# Fitting a nanobody to a bacterial DUF1579 protein

The starting design is a 117-residue nanobody that meets its target, a bacterial DUF1579 domain-containing protein, through all three CDR loops. Every structure and every change in binding described here comes from computer prediction, not experiment.

Target sequence: MRLLLSTAPGEDRKDAMQLYGQLAGKWQTTITYYPINGPERTAIGEWEFGYALEGRAVIDVWQIPTRATALDTGISVECGLCVRVYDPVLDLWKFTFHGPLYRTTINMLAYPIGNEIVQERLEGRDIVRWIFSDITWNDFNWRAIRSKDGGRSWRTEQVLQAKRSEN

Starting nanobody: QVQLQESGGGLVQPGGSLRLSCAASGSGAVAIVMGWYRQAPGKQRELVAAIDFLGITDYADSVKGRFTISRDNAKNTVYLQMNSLKPEDTAVYYCTAFFAFFDDDYWGQGTQVTVSS

Predicted complex (target, then binder):
Amino acid sequence: MRLLLSTAPGEDRKDAMQLYGQLAGKWQTTITYYPINGPERTAIGEWEFGYALEGRAVIDVWQIPTRATALDTGISVECGLCVRVYDPVLDLWKFTFHGPLYRTTINMLAYPIGNEIVQERLEGRDIVRWIFSDITWNDFNWRAIRSKDGGRSWRTEQVLQAKRSEN
Amino acid sequence: QVQLQESGGGLVQPGGSLRLSCAASGSGAVAIVMGWYRQAPGKQRELVAAIDFLGITDYADSVKGRFTISRDNAKNTVYLQMNSLKPEDTAVYYCTAFFAFFDDDYWGQGTQVTVSS
């Protein structure tokens, strides 16, 4: 087992790692953006989840467009790296996203609600959530939502549909 | 922060041509969509043309066959070739760009196009 990457959840985190471990593998994604003052926009990308730190972390990389289209065109629209680590004292996950194209770092806390994975941060007075939902072996949904009124109402900024792929 | 800089507007006679350019600066990412809107005095702002990062285009019916949108992804620049100009094309033309990480379009300051005898 390699120090950087691993193929399985760690024994000392086995139950907790199931939350994100269900996403492990490769996914083709369709993302729809809902601009405040413009028409919706759609793009196709790729998302891959794996294990690191001897199965104590879940990492993912995602990009727009897909790797095949990016190799064909030389175009990069967005890409990101995420690291997710469980905190057994707080009984929640800590999430960090790094987006080099926009030079961004985003930190969130994450936890399950029912069958959904909610990743949440505060941005000033706003609450921002990135939510995995409807997770099966072959499919999941994801959405980015924002509340400006303390969680009473939510605007959808983006939605994403993922289909599991092999290679 | 992203900034959009338009150029190429001006005064032209009916039947003439102009080429608008708009460069985006402040981002290393390719915009998902770039485009042009226009607003004539007393009228609402309307879409003229848009082009996505794969080169798929959309045009208002009033400009089809006369205007051509193109983009250079390496320069993050969009162009509007305007041929067979008519007085009703007179407007302020605004460049727009939408980037994946932001929640709305960026807009340029606008460039005046005037078509008159």
């Amino acid at each position: 087992m390699r120090l950087l990457l691993s193929t399985a959840p760690g024994e000392d985190r086995k139950d907790a790692m199931q939350l994100y471990g269900q996403l492990a593998g490769k996914w083709q994604t369709t993302i729809t953006y809902y601009p405040i003052n413009g028409p919706e926009r759609t793009a196709i990308g790729e998302w891959e989840f794996g294990y690191a730190l001897e199965g104590r972390a879940v990492i993912d990389v995602w990009q727009i467009p897909t790797r095949a289209t990016a190799l064909d065109t030389g175009i990069s629209v967005e890409c990101g790296l995420c690291v997710r680590v469980y905190d057994p004292v707080l009984d929640l996950w800590k999430f960090t996203f790094h987006g080099p194209l926009y030079r961004t770092t985003i930190n969130m806390l994450a936890y399950p609600i029912g069958n959904e994975i909610v990743q949440e941060r505060l941005e000033g007075r706003d609450i921002v959530r990135w939510i995995f939902s409807d997770i099966t072996w072959n499919d999941f949904n994801w959405r980015a939502i924002r509340s400006k009124d303390g969680g009473r109402s939510w605007r959808t900024e983006q939605v994403l549909q993922a289909k599991r792929s092999e290679n | 922060q992203v900034q959009l800089q338009e150029s190429g507007g001006g005064l032209v006679q009916p039947g003439g041509s102009l080429r608008l350019s708009c460069a985006a600066s402040g981002s290393g990412a390719v915009a998902i969509v770039m485009g042009w809107y226009r607003q004539a005095p007393g009228k609402q702002r309307e879409l003229v043309a848009a082009i996505d990062f794969l080169g798929i285009t959309d045009y208002a019916d009033s400009v089809k066959g006369r205007f051509t949108i193109s983009r250079d992804n390496a320069k993050n620049t969009v162009y509007l070739q305007m041929n067979s100009l008519k007085p009703e094309d007179t407007a302020v033309y605004y460049c727009t760009a939408f980037f994946a990480f932001f929640d709305d379009d960026y807009w340029g300051q606008g460039t005046q196009v005037t078509v008159s005898s």

Numbering runs sequentially along each chain, not by an antibody scheme. Residues belong to the nanobody unless marked as the target's.

In CDR1, Ile32 rests against target Tyr33 and Val77. In CDR2, Phe53 covers a hydrophobic patch of target Ile64, Pro65, Ile75 and Val77. CDR3 stretches from target Tyr102 to the target loop around Ile36, and its Asp105 forms a salt bridge with target Arg41.

Each round makes swaps in the parent sequence, the best design so far, and is judged against it.

## Round 1

What does Leu54Ile + Asp105Arg do?

Result: A large predicted loss, with no reliable binding pose. Leu54 only grazes target Thr69 in the parent, whereas Asp105 pairs with target Arg41. Putting another positive charge there is the likelier problem, though neither swap is tested alone.

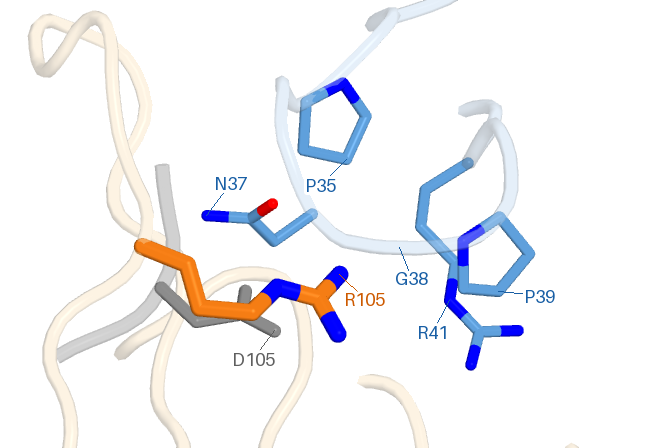
Asp105Arg near target Asn37 and Arg41, with the old side chain gray, the new one orange and target residues blue. The close-ups each come from a single predicted structure, whose polar contacts are dashed; the text follows the consensus of the predictions, so the two can differ.

## Round 2

How does Phe53Leu + Phe99Tyr fare?

Result: This is a far poorer predicted binder, and its placement is uncertain. Leucine may cover the hydrophobic patch less fully than Phe53, while tyrosine adds a hydroxyl where Phe99 meets target Tyr102. Either could be responsible.

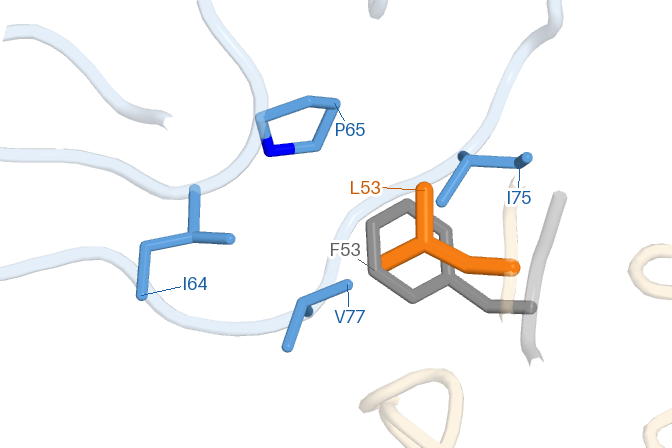
Phe53Leu with target Ile64, Pro65, Ile75 and Val77.

## Round 3

What follows from Ala100Lys?

Result: The swap is predicted to destabilize the complex severely, leaving no dependable pose. Ala100 nestles against target Tyr33 and Glu78, its backbone hydrogen-bonded to target Tyr102. Lysine probably lacks room here, despite the nearby opposite charge.

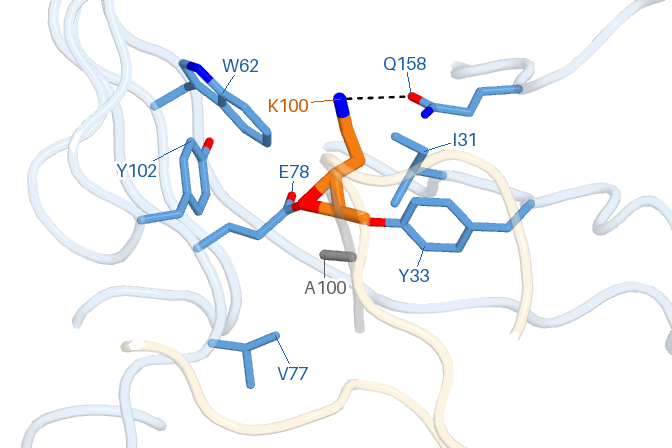
Ala100Lys among target Tyr33, Val77, Glu78 and Tyr102.

## Round 4

What is the effect of Ile32Glu + Phe98Tyr?

Result: Another large predicted loss, without a convincing pose. Both original side chains lie against target Tyr33, and both replacements are more polar. Burying a carboxylate where Ile32 meets target Val77 could be especially costly.

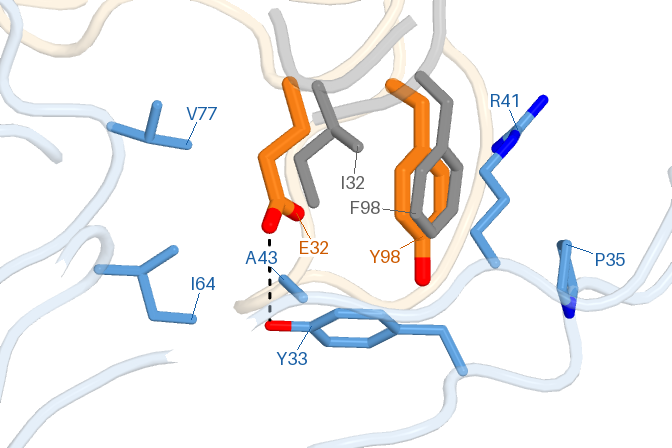
Ile32Glu + Phe98Tyr with target Tyr33, Pro35, Arg41 and Val77.

## Round 5

How does Ile32Phe compare?

Result: It is a better predicted binder and becomes the parent sequence. The ring keeps target Tyr33 and trades target Val77 for target Arg41 and Ala43. Val30 takes up the Val77 contact but loses its backbone hydrogen bond to target Ser76. A broad aromatic side chain seems to fill this site better.

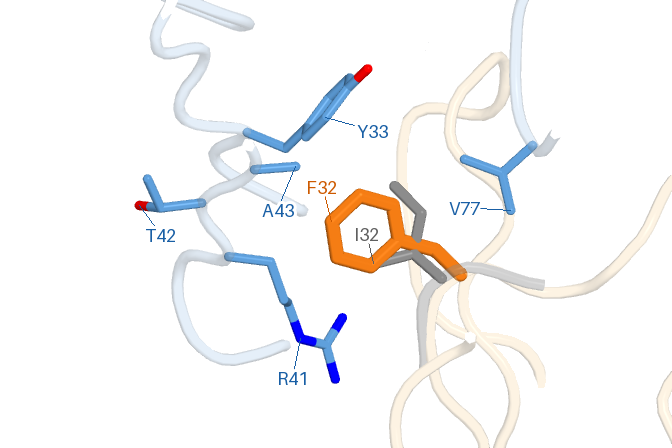
Ile32Phe with target Tyr33, Arg41, Ala43 and Val77.

## Round 6

What happens with Phe32Gln + Val33Gln?

Result: A predicted loss. Gln33 adds a hydrogen bond to target Arg41, but Gln32 only brushes the surface the ring covered, and Asp103 and Asp104 lose contacts with target Ile36. The new bond apparently cannot repay the lost packing.

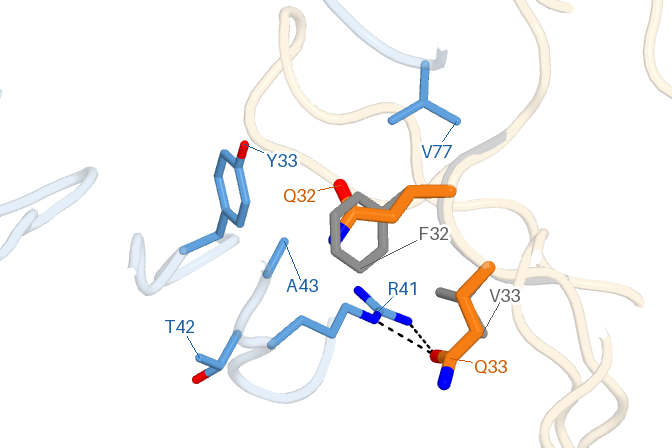
Phe32Gln + Val33Gln with target Tyr33, Arg41 and Ala43.

## Round 7

Where does Ala29Lys + Phe102Asp lead?

Result: The pair is predicted to destabilize the complex. Ala29 touches target Leu101 and Tyr102, while Lys29 keeps only the tyrosine. Asp102 gives up the phenylalanine's contact with that same tyrosine. Charged groups may suit this largely nonpolar surface poorly.

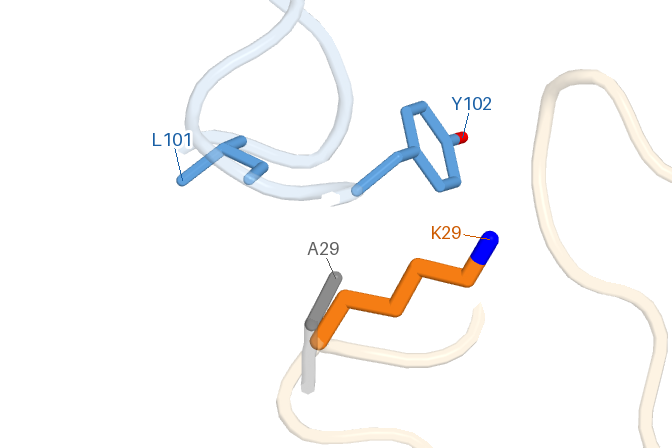
Ala29Lys beside target Leu101 and Tyr102.

## Round 8

What does Val33Glu + Phe101Arg change?

Result: A predicted gain, and both swaps enter the parent sequence. Glu33 turns a simple contact with target Arg41 into a salt bridge. Arg101 leaves target Thr104 and Ile106, stays against target Tyr102, and gains target Phe97 and a salt bridge with target Glu78. Matching charges plausibly explains the gain, though the shares are unknown.

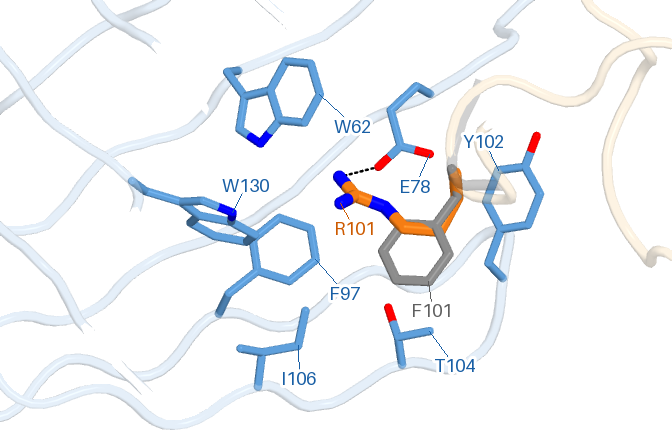
Phe101Arg with target Glu78, Phe97, Tyr102 and Ile106.

## Round 9

How does Ala29Gly + Arg101Ser + Phe102Leu + Asp103Gly perform?

Result: Predicted binding is essentially unchanged, so the parent sequence stays. Gly29 makes little contact, Ser101 loses the salt bridge, and Leu102 still meets target Tyr102. Gly103 removes a negative charge near target Glu157, and Asp104 gains a hydrogen bond to the backbone of target Ile36. These changes may cancel out.

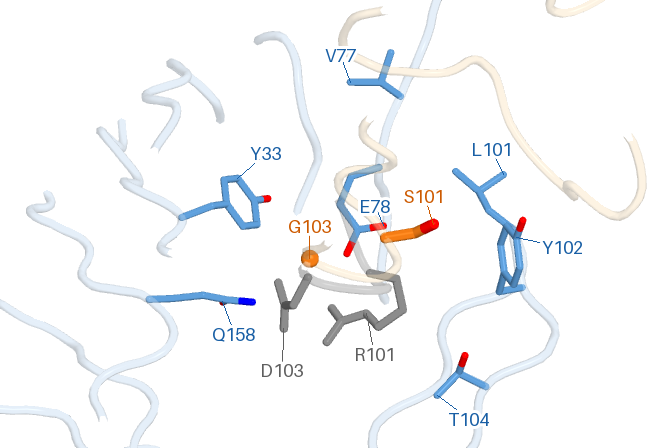
Arg101Ser + Asp103Gly with target Tyr33, Glu78 and Tyr102.

## Round 10

What comes of Ser27Tyr + Gly28Met + Glu33Leu + Asp104Gly?

Result: The design is a much poorer predicted binder. Tyr27 and Met28 add contacts with target Tyr102 and Leu101, respectively, and position 104 touches the target only lightly before and after. Leu33 cannot form the salt bridge with target Arg41, making it the clearest suspect.

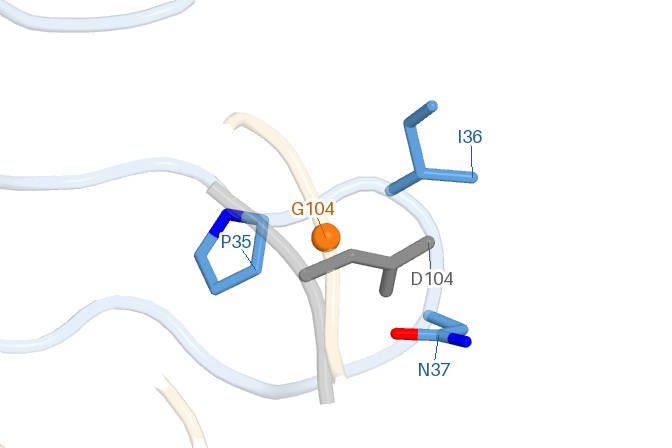
Asp104Gly beside target Pro35, Ile36 and Asn37.

## Round 11

What about Phe53Leu + Ala100Gly + Arg101Trp + Phe102Arg?

Result: Predicted binding falls sharply, and no trustworthy pose emerges. The swaps remove the ring from the hydrophobic patch, the methyl against target Tyr33 and the charge facing target Glu78, and put a charge by target Tyr102. Phe53Leu also features in round 2, but is never isolated.

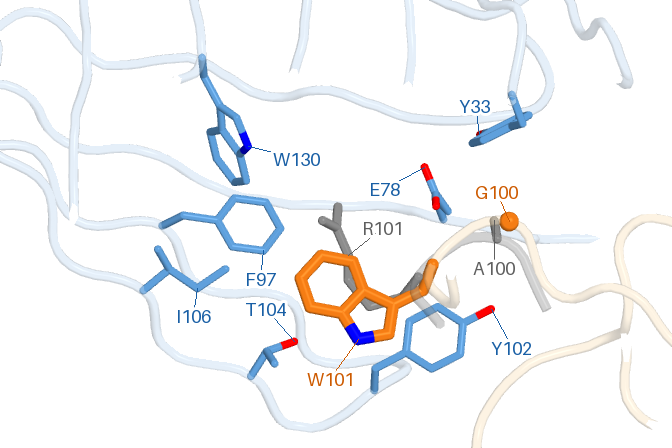
Ala100Gly + Arg101Trp with target Tyr33, Glu78, Phe97 and Tyr102.

## Round 12

How does Ala29Asp + Ala31Gly + Phe99Leu + Asp103Glu turn out?

Result: A large predicted loss. Asp29 only skims target Leu101 and Tyr102, while Gly31 and Leu99 roughly preserve their predecessors' contacts. Glu103 hydrogen-bonds to target Gln158 but remains near the like-charged target Glu157. Val30 loses target Val77 and Ala100 its backbone hydrogen bond, so several small setbacks may add up.

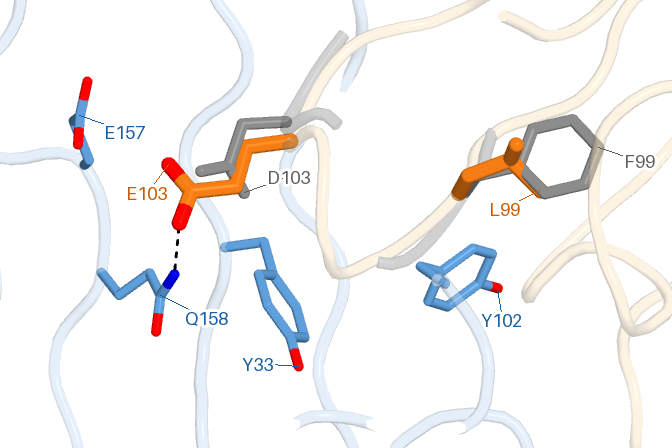
Phe99Leu + Asp103Glu with target Tyr102, Glu157 and Gln158.

## Round 13

What does Gly28Thr + Val30Ile + Asp58Lys + Phe102Ala bring?

Result: The set is predicted to stabilize the complex and joins the parent sequence. Where glycine makes only slight contact, Thr28 hydrogen-bonds to the backbone of target Leu101 and leans on target Arg103. Ile30 keeps target Val77, position 58 has no lasting contact either way, and Ala102 releases target Tyr102.

Elsewhere, Asp104 gains a hydrogen bond to the backbone of target Gly38, and Asp103 no longer sits close to target Glu157. Better anchoring of both loops may explain the gain, but no single swap can be credited.

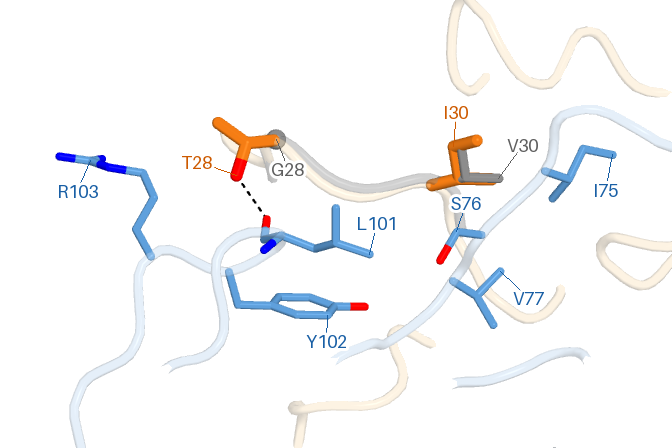
Gly28Thr + Val30Ile with target Val77, Leu101 and Arg103.

## Round 14

What is the outcome of Ile30Val + Glu33Tyr + Arg101Met + Asp103Val?

Result: This is a far poorer predicted binder. Val30, Met101 and Val103 retain their predecessors' contacts, while Asp104 shifts a hydrogen bond from target Gly38 to Ile36. Tyr33 touches target Arg41 without a salt bridge, echoing round 10 and suggesting that this charge pair matters.

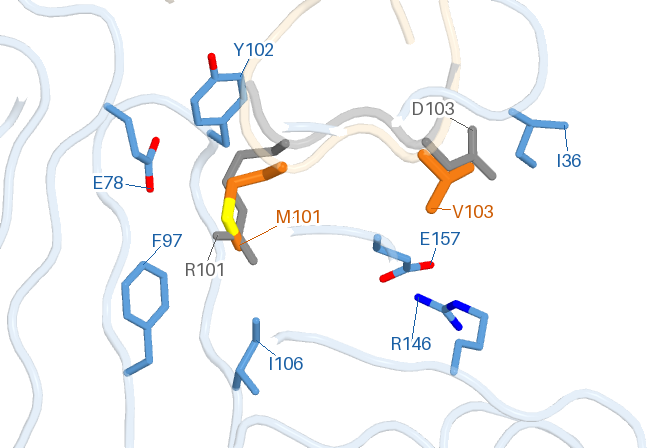
Arg101Met + Asp103Val with target Ile36, Glu78, Tyr102 and Glu157.

## Round 15

How does Phe53Asp + Ala100Gly + Arg101Pro + Asp105Glu fare?

Result: A steep predicted loss, with no credible pose. Asp53 brings charge to the hydrophobic patch, glycine and proline may distort CDR3 near target Tyr102, and Glu105 lengthens a salt-bridge partner of target Arg41. Their effects cannot be separated.

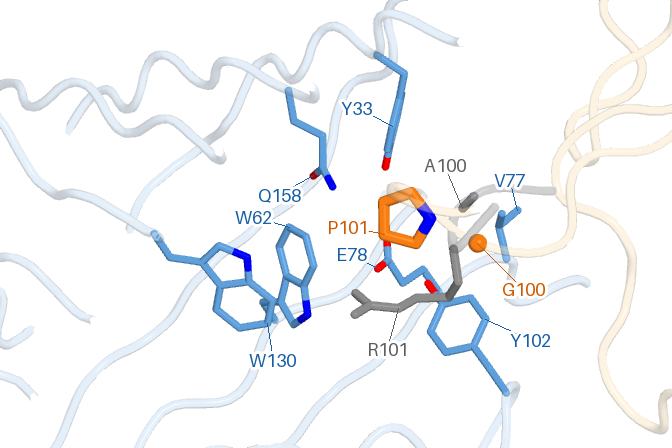
Ala100Gly + Arg101Pro with target Tyr33, Glu78 and Tyr102.

## Round 16

What does Phe98Tyr do alone?

Result: It is predicted to destabilize the complex. The ring still meets target Tyr33, Pro35 and Arg41, but Arg101 loses target Tyr102, Asp104 loses target Ile36 and Gly38, and Asp103 again approaches target Glu157. The hydroxyl may nudge CDR3 out of place.

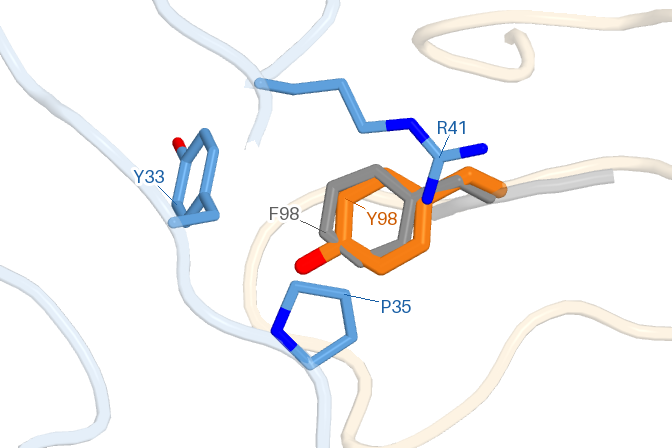
Phe98Tyr with target Tyr33, Pro35 and Arg41.

## The best design

The round 13 design is the best overall, a far better predicted binder than the start, with a confidently modelled interface. It carries Gly28Thr + Val30Ile + Ile32Phe + Val33Glu + Asp58Lys + Phe101Arg + Phe102Ala.

Final nanobody: QVQLQESGGGLVQPGGSLRLSCAASGSTAIAFEMGWYRQAPGKQRELVAAIDFLGITKYADSVKGRFTISRDNAKNTVYLQMNSLKPEDTAVYYCTAFFARADDDYWGQGTQVTVSS

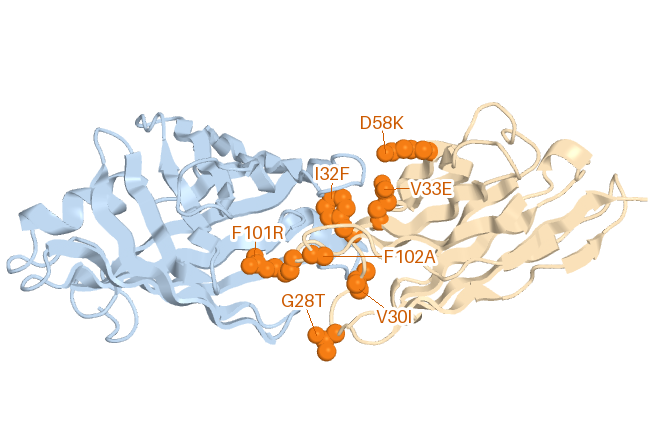
The whole final complex, with the target pale blue, the nanobody pale orange and the changed side chains as orange spheres.

## What this target wants

The predictions favor phenylalanine at 32 and 98, against target Tyr33 and Arg41, and alanine over lysine at 100. These preferences rest on single swaps.

Combined swaps point, less firmly, to Phe53 on the hydrophobic patch, Phe99 and a small residue at 29 against target Tyr102, and the acidic Glu33 and Asp105 around target Arg41. Thr28 and Asp104 add hydrogen bonds to the target's backbone. Arg101 suits the area near target Glu78, although its salt bridge is absent from the final model and serine is tolerated in one combination. Position 102 needs no ring.

The predictions argue against polar side chains at 32, a hydroxyl at 98, charge at 29, 53 or 100, and removing the negative charge at 33 or reversing it at 105.